# Nanobody design against a D-aminoacyl-tRNA deacylase

The target was D-aminoacyl-tRNA deacylase from *Parabacteroides distasonis*.

Target sequence: MRTVTQRVQHASVTIDGQLKSKIGKGLLVLVGIEDKDTQEDIEWLAKKITNLRIFDDENGVMNRSVIEAGGEIMVVSQFTLHASTKKGNRPSYLKASKPDIAIPMYKAFCEEVGLQLGKPVQTGTFGADMKIELLNDGPVTIIIDSQNKE

Starting nanobody, numbered sequentially along the chain: EVQLLESGGGEVQPGGSLRLSCAASGFTIDNEYMSWYRQAPGKQREWVSTIIFRDRTNYAESVKGRFTISRDNAKNTLYLQMSSLRAEDTAVYYCAKFPWDRDTGTYTGEPYWGQGTLVTVKP

In silico complex, binder last:
């Protein structure tokens, strides 16, 4: 399971010109699901993301998690995180799970992140044409892959 | 209308125990997204514990092994069993309900808060 986490002052999702969801200070998390992902991948990533020490403490040092900062989390499904670009200029997405596998896993990931955070996450709509606005605060952008832990 | 009424706060000695209650009305607590928060004097409100559907629970690190969140669906009441209390646990404790749609897994509005119950652990 591959994620891109961005620290934000705010983020929003608009679908068909209507605001779907928004957050203030917190994290925007893009998630891509592959067929070998399991509940163990979900739990490991959710705990990792919510405990990342990327928010400033009283001394301006990044020592606090989103939990400790009282922040919000928005989770958006992004199958293009599994793009293969090695050959040609047309990306291949064959590693990304199809909706019948990806939707249950995405929902389970959102649930787990919310449980770790102590409040529900905000979401987009799986497979929708989403317009995402964000203000990356930092910038801080962290890529985490549960299948290729670094 | 959604209402949350906390009770069971009071004064205790270090190492003592208390059970906090949150009586819910205007909704059924079964499978709801419910949390306990606390606020010490001069500090920001901090998360304590959460219970979600299928009674999955999680706890702040500072209270793990000492506090237990639970609910009684027949009484429509959320509980926080607190044991091995310490001076740093002194705070106003708040019950929260997060408007959450289980079918979509989405947050559907602003949280509801109780008025709080004071817990004082003597020095």
């Amino acid at each position: 399971m591959r994620t891109v986490t961005q620290r934000v002052q705010h983020a929003s999702v608009t679908i068909d010109g209507q605001l779907k969801s928004k957050i203030g200070k917190g994290l925007l998390v893009l998630v891509g699901i592959e067929d070998k992902d399991t509940q163990e991948d979900i739990e490991w990533l959710a705990k990792k993301i919510t405990n990342l020490r990327i928010f400033d403490d009283e001394n301006g040092v990044m020592n606090r998690s989103v939990i400790e900062a009282g922040g919000e989390i928005m989770v958006v499904s992004q199958f293009t995180l599994h793009a293969s670009t090695k050959k040609g200029n047309r990306p291949s997405y064959l590693k990304a799970s199809k909706p019948d596998i990806a939707i249950p896993m995405y929902k389970a990931f959102c649930e787990e992140v919310g449980l770790q955070l102590g409040k529900p996450v905000q979401t987009g709509t799986f497979g929708a044409d989403m317009k995402i606005e964000l203000l990356n605060d930092g910038p801080v952008t962290i890529i985490i892959d549960s299948q290729n832990k670094e | 209308e959604v209402q949350l009424l906390e009770s069971g706060g009071g004064e205790v000695q270090p190492g003592g125990s208390l059970r906090l209650s949150c009586a819910a009305s205007g909704f059924t607590i079964d499978n709801e997204y419910m949390s306990w928060y606390r606020q010490a004097p001069g500090k920001q409100r901090e998360w304590v514990s959460t219970i979600i559907f299928r009674d999955r629970t999680n706890y702040a690190e500072s209270v793990k092994g000492r506090f237990t969140i639970s609910r009684d669906n027949a009484k429509n009441t959320l509980y926080l069993q607190m044991s091995s209390l310490r001076a740093e646990d002194t705070a106003v404790y708040y019950c929260a309900k997060f408007p959450w749609d289980r079918d979509t897994g989405t947050y559907t509005g602003e949280p509801y808060w109780g008025q709080g119950t004071l817990v004082t652990v003597k020095p």

All structures and outcomes described here were predicted computationally, and none was checked by experiment.

## 1. Y107L

With Y107L in CDR3, the design ranked slightly higher than the starting nanobody and became the reference. Leucine lay against the target's Pro120 and Gln122, as tyrosine had. A smaller aliphatic group apparently sufficed to cover this patch, although the contacts did not explain its slight advantage.

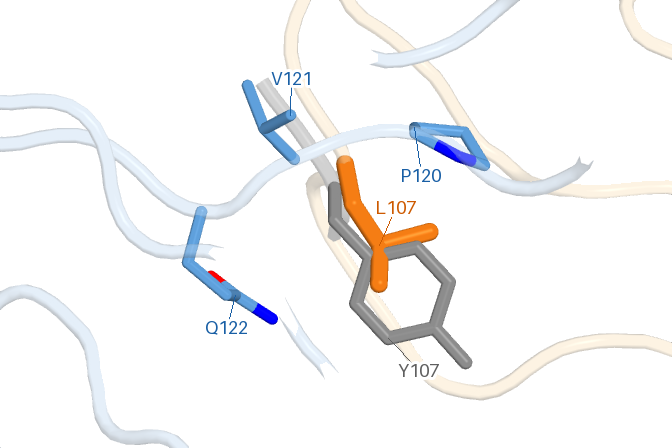
Y107L beside target Pro120, Val121 and Gln122, with the old side chain gray, the new one orange and target residues blue. These views use one predicted model apiece and draw its polar contacts as dashes; the text goes by what most predictions agree on, which may be fewer bonds.

## 2. F98D

The CDR3 change F98D ranked far lower and was discarded. Phenylalanine had covered target Lys119 and Pro120, whereas aspartate reached only the proline. The nanobody shifted, and its Ser35 and Tyr37 lost their hydrogen bonds to the backbone of target Gly118. Even with a lysine nearby, this site seemed to need nonpolar bulk more than a carboxylate, which is costly to bury.

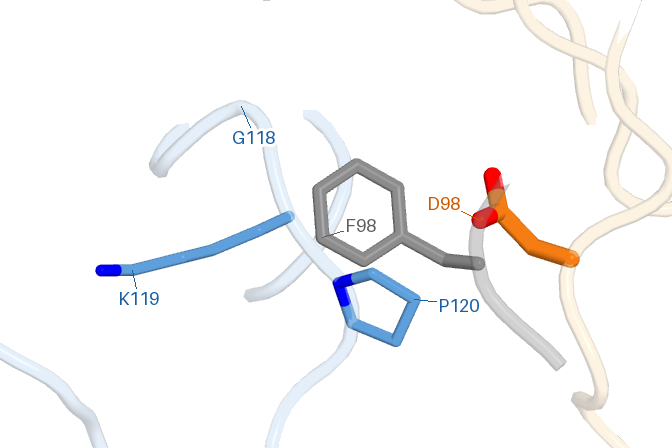
F98D with target Gly118, Lys119 and Pro120.

## 3. G105N

G105N, also in CDR3, ranked higher and joined Leu107 in the reference. Glycine had only grazed target Cys110. Asparagine rested against target Lys107 and Cys110, and its backbone hydrogen-bonded to target Thr123. Meanwhile, binder Arg102 gained a salt bridge to target Glu111 as binder Arg56 lost its own. The benefit could have come from added contact or from restraining a loop made flexible by glycine.

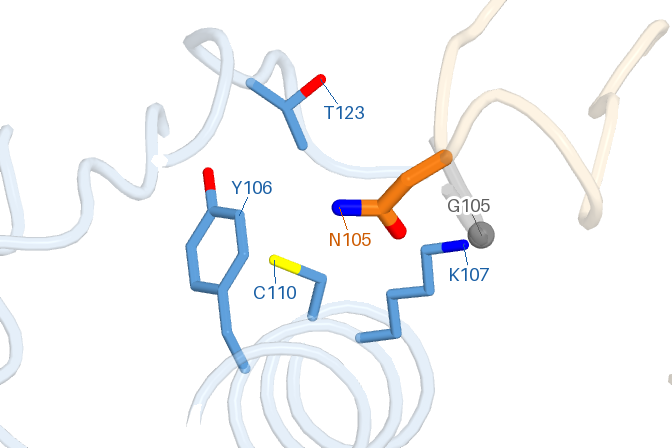
G105N among target Tyr106, Lys107, Cys110 and Thr123.

## 4. D103E/N105S

Pairing D103E/N105S in CDR3 left the ranking about the same, and the reference stood. The longer Glu103 kept its backbone hydrogen bond to target Lys107 and added a salt bridge there. Binder Ser105 bonded to the backbone of that lysine but gave up the link to target Thr123. Together, these exchanges brought no net benefit despite the new charge pair.

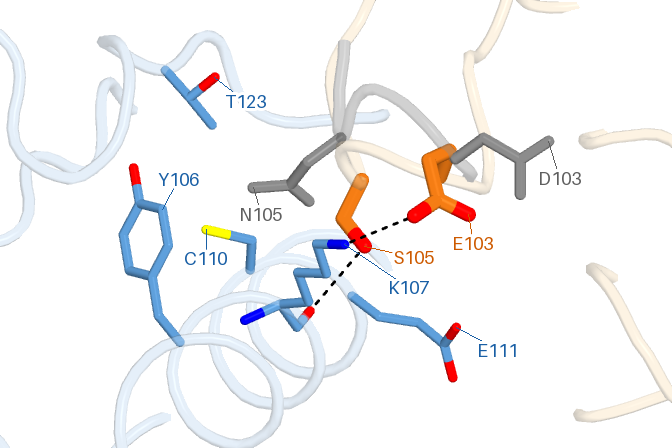
D103E/N105S near target Tyr106, Lys107, Cys110, Glu111 and Thr123.

## 5. N105S

On its own, N105S ranked about level with the reference and was not kept. Serine again bonded to the target's Lys107 backbone and touched its Cys110 and Glu111. Comparison with the preceding design suggested that the salt bridge from binder Glu103 had added little, as often happens when charges must shed water to pair.

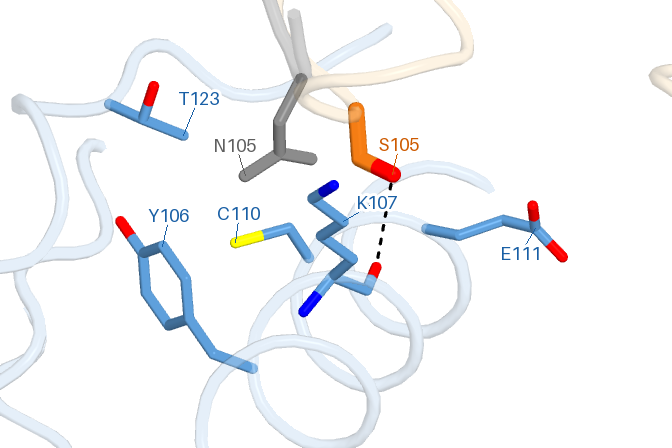
N105S with target Tyr106, Lys107, Cys110, Glu111 and Thr123.

## 6. Y33W

Y33W in CDR1 made little difference to the ranking, so tyrosine stayed. Its hydroxyl had hydrogen-bonded to the target backbone at Gly114, Leu115 and Lys119. Tryptophan lost those bonds but spread across the same residues, along with Gly118 and Pro120, where the target's helix runs into a loop. Either broader packing compensated or the bonds had been worth little.

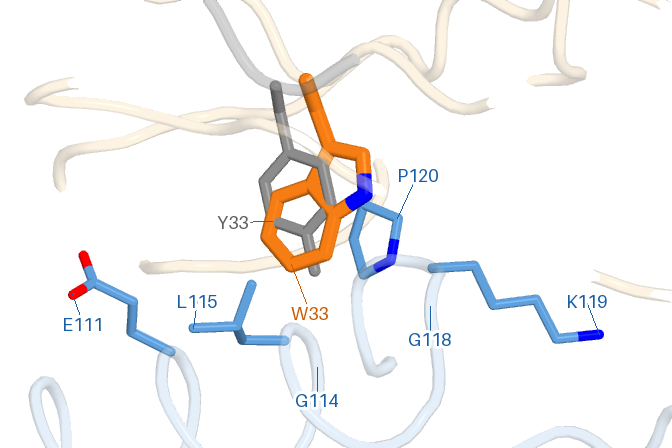
Y33W facing target Glu111, Gly114, Leu115, Gly118, Lys119 and Pro120.

## 7. T57F

The design carrying T57F in CDR2 ranked slightly lower and was set aside. Both side chains merely brushed target Leu115, so the ring found no new surface to cover. The small penalty may have been indirect, since binder Tyr33 and Tyr37 lost hydrogen bonds to the target backbone at Leu115 and Gly118, respectively.

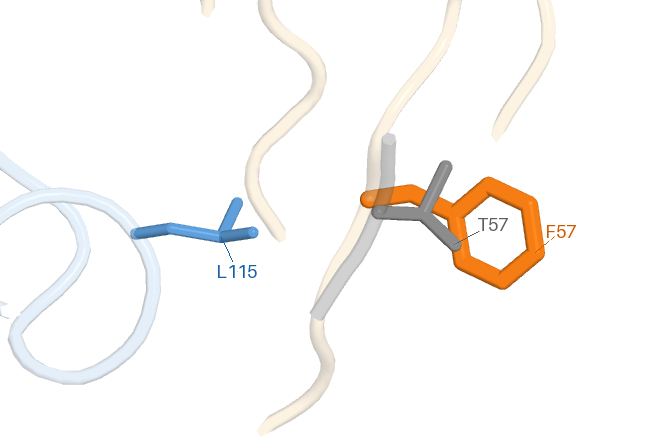
T57F beside target Leu115.

## 8. N58T

N58T in CDR2 ranked far lower, leaving the reference unchanged. Asparagine had leaned on target Leu115 while hydrogen-bonding to its backbone and to target Gln116. The shorter, branched threonine retained only the packing. Losing this polar attachment at the end of the helix was a plausible cause, though contacts also changed in CDR1 and CDR3.

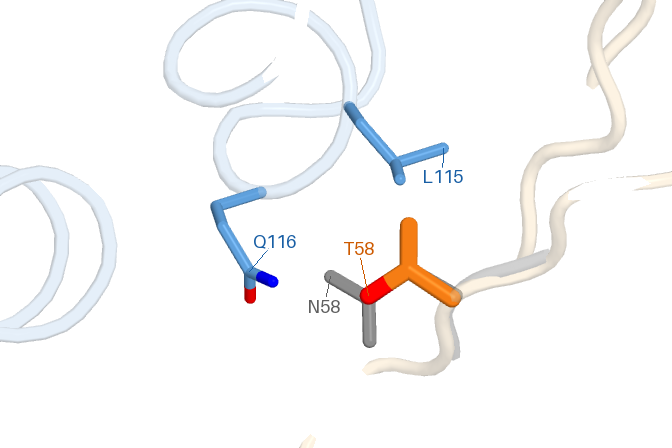
N58T with target Leu115 and Gln116.

## 9. N105A

After N105A the ranking hardly moved, and asparagine was retained. Alanine preserved the backbone hydrogen bond to target Thr123 but no longer rested on target Lys107 or Cys110, while binder Trp100 picked up contact with target Cys110 and Val121. That a methyl group sufficed suggested the earlier gain owed more to replacing glycine than to adding an amide.

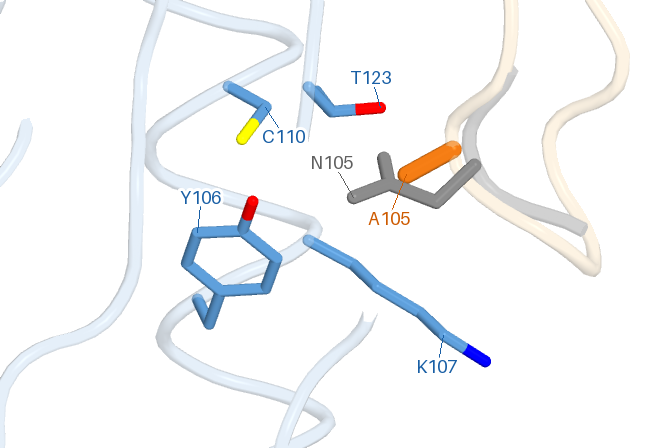
N105A near target Tyr106, Lys107, Cys110 and Thr123.

## 10. S35Y

S35Y in CDR1 ranked roughly alongside the reference and was not adopted. Serine's hydrogen bond to the target's Gly118 backbone gave way to ring contacts along Gly118, Lys119 and Pro120. Neighboring binder Tyr33 lost its bonds to the target backbone and found target Glu111 instead. The added packing may have offset the disturbed polar network.

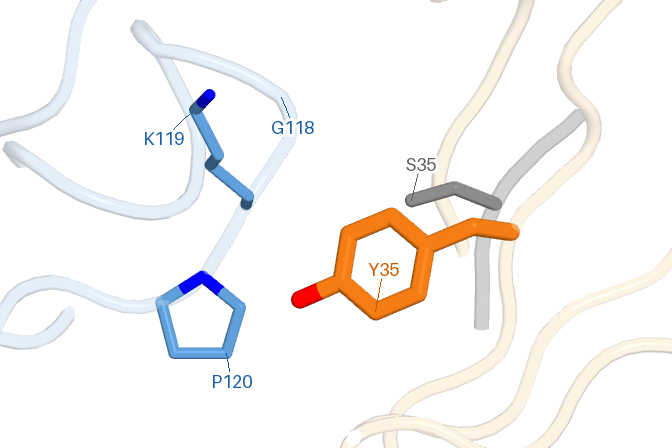
S35Y against target Gly118, Lys119 and Pro120.

## 11. N58Y/R102H

Combining N58Y/R102H across CDR2 and CDR3 gave a design that ranked far lower and was dropped. In the reference, binder Asn58 had bonded to target Leu115 and Gln116, and binder Arg102 had paired with target Glu111. The new complex could not be modelled reliably, so its contacts offered no explanation, and neither change could be blamed individually.

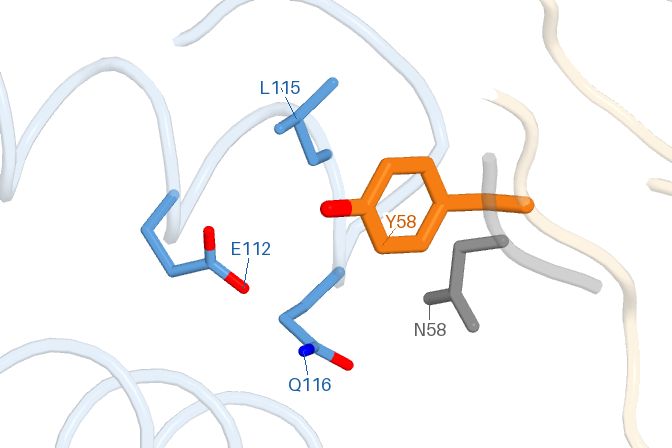
N58Y with target Glu112, Leu115 and Gln116.

## 12. R56M/T57Q

The CDR2 pair R56M/T57Q ranked far lower and went no further. Methionine preserved arginine's contact with target Leu115 but could not replace its salt bridge to target Glu112. Binder Gln57 remained peripheral, while binder Asn58 lost its bond to the target's Leu115 backbone. Removing a positive charge opposite this acidic helix face probably hurt, although that change was never tried alone.

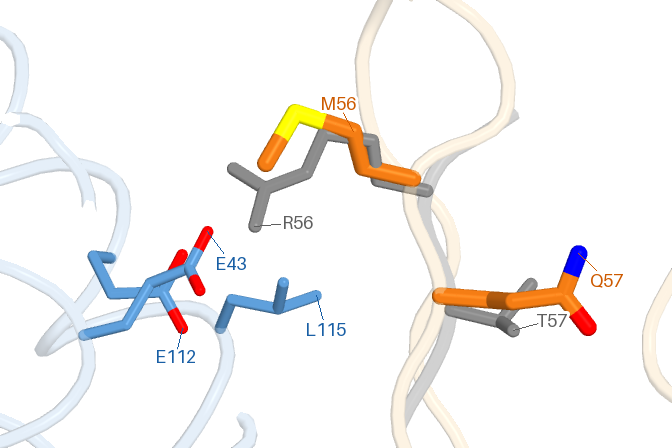
R56M/T57Q near target Glu43, Glu112 and Leu115.

## 13. T50M

With T50M in CDR2, the design ranked lower, so threonine remained. Methionine touched target Leu115, Gly118 and Lys119 but lacked the hydroxyl that had bonded to the Gly118 backbone. Binder Trp47 gained a bond there, while binder Tyr33 lost its original backbone partners. The longer side chain seemed to crowd a closely fitted region.

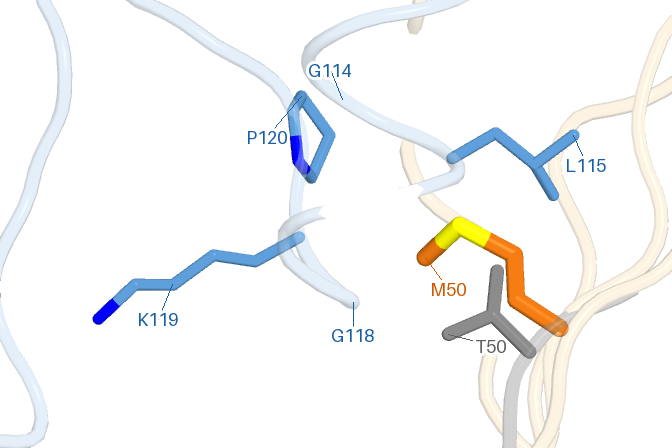
T50M among target Gly114, Leu115, Gly118, Lys119 and Pro120.

## 14. T57V

T57V ranked about even with the reference and was not carried forward. Valine resembles threonine in shape and likewise only skimmed target Leu115. The hydroxyl at binder position 57 therefore appeared dispensable.

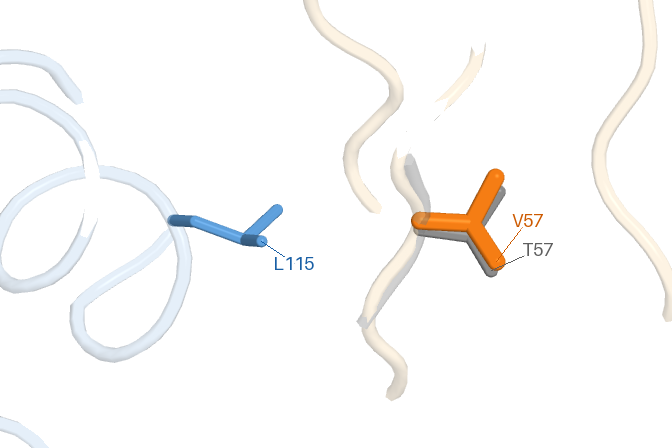
T57V next to target Leu115.

## 15. D30S/Y33F

The CDR1 combination D30S/Y33F ranked slightly higher and became the reference, retaining Asn105 and Leu107. Binder position 30 made no persistent target contact before or after. Phe33 gave up tyrosine's hydrogen bonds and lay across target Gly114, Gly118, Lys119 and Pro120. Glycines leave backbone exposed for a flat ring to cover, which may explain why the hydroxyl was expendable. The small gain could not be assigned to either change alone.

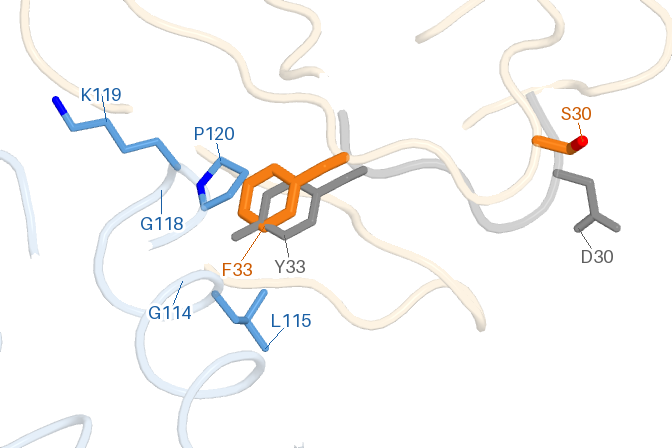
D30S/Y33F with target Gly114, Leu115, Gly118, Lys119 and Pro120.

## 16. F33W/F98H

Against this new reference, F33W/F98H ranked slightly lower, and both phenylalanines stayed. Binder Trp33 gained contact with target Leu115 but lost Gly118, and binder His98 still met target Lys119 and Pro120. Binder Tyr37 also lost its bond to the target's Gly118 backbone. Since tryptophan had been tolerated earlier, the more polar histidine was a reasonable suspect, but its effect was not isolated.

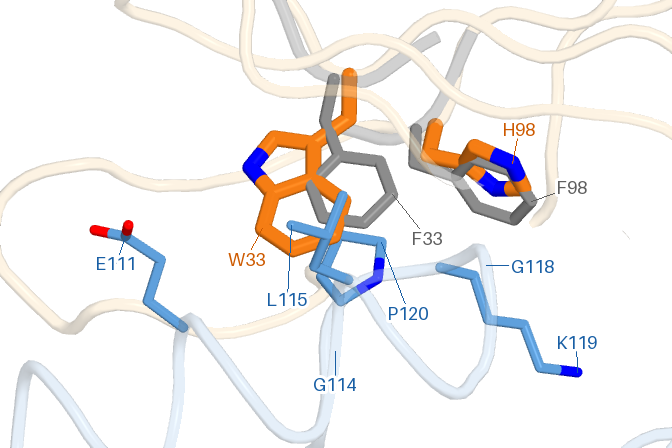
F33W/F98H facing target Glu111, Gly114, Leu115, Gly118, Lys119 and Pro120.

## 17. N105P

N105P left the ranking essentially unchanged, and the reference held. Proline lost asparagine's hydrogen bond to the target's Lys107 backbone but nestled against that residue, Cys110 and Glu111. Serine, alanine and proline had now each matched asparagine, consistent with a loop that mainly benefited from being less flexible than it was with glycine.

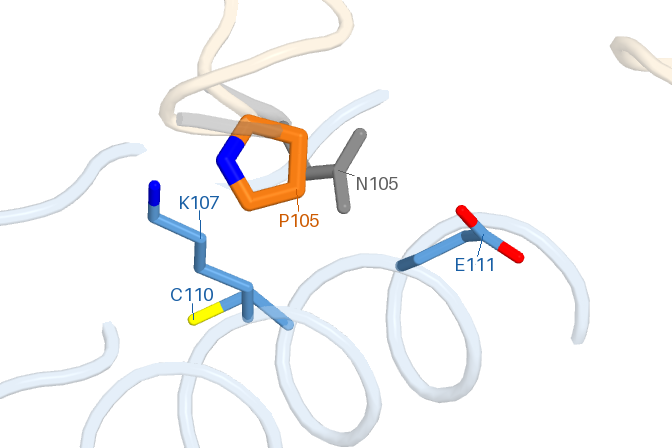
N105P beside target Lys107, Cys110 and Glu111.

## 18. N58T

Repeated in the reference containing Ser30 and Phe33, N58T ranked about the same and was not retained. This time threonine kept the hydrogen bond to the target's Leu115 backbone, while touching target Gln116 without bonding to it. The contrast with design 8 suggested that the backbone bond mattered more, and that threonine's ability to make it depended on the surrounding binder residues.

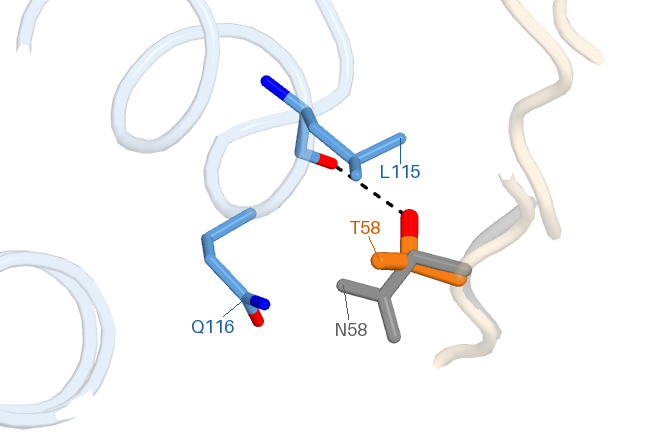
N58T alongside target Leu115 and Gln116.

## 19. F33L/L107N

F33L/L107N ranked far lower and was rejected. Binder Leu33 still reached target Lys119 and Pro120 but no longer covered Gly114 or Gly118. Binder Asn107 stayed against target Pro120 and Gln122 but lost the main-chain pairing with Val121. Binder Thr50 and Asn58 also lost their bonds to the target backbone. Removing the ring, making position 107 polar, or both could have loosened the fit.

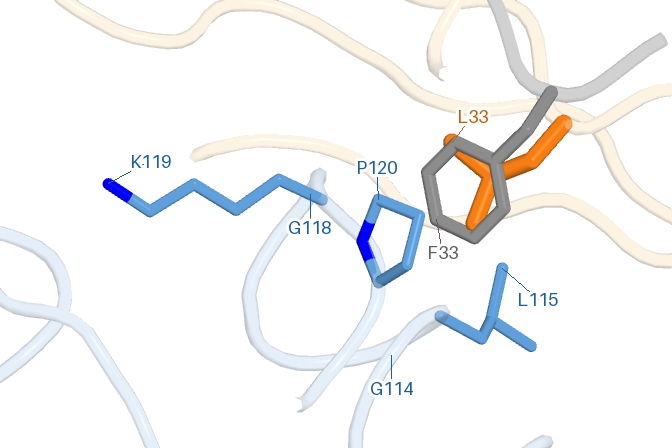
F33L with target Gly114, Leu115, Gly118, Lys119 and Pro120.

## The best design and what the target wants

Design 15, carrying D30S/Y33F/G105N/Y107L, was the best overall. It ranked far higher than the starting nanobody, and its interface was predicted with confidence.

Final sequence: EVQLLESGGGEVQPGGSLRLSCAASGFTISNEFMSWYRQAPGKQREWVSTIIFRDRTNYAESVKGRFTISRDNAKNTLYLQMSSLRAEDTAVYYCAKFPWDRDTNTLTGEPYWGQGTLVTVKP

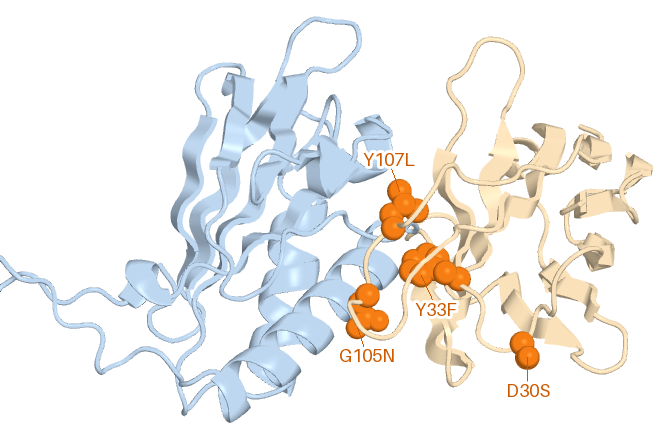
The final complex, with the target pale blue, the binder pale orange and the side chains changed by D30S/Y33F/G105N/Y107L as orange spheres.

The predictions favored aromatic cover over the target's helix end and the following loop, from Gly114 to Pro120. Binder position 33 accepted phenylalanine, tyrosine or tryptophan, while Phe98, Trp100 and Leu107 gathered around target Pro120. Around these, binder Ser35, Tyr37 and a small, polar Thr50 bonded to the target's Gly118 backbone. Binder position 58 fared best when it bonded to the target's Leu115 backbone, which asparagine did more dependably than threonine.

Along the helix, the predictions favored keeping positive charge opposite target Glu111 and Glu112, supplied by binder Arg54 and Arg56. At binder position 105, they preferred a compact residue other than glycine, with little regard for which.

On the binder, the clearest things to avoid were aspartate at 98 and a long side chain such as methionine at 50, with a milder penalty for a ring at 57. Losing the charge at 56, the ring at 33 or the nonpolar group at 107 also looked unfavorable in the predictions, as did N58Y/R102H, though that evidence came only from paired changes.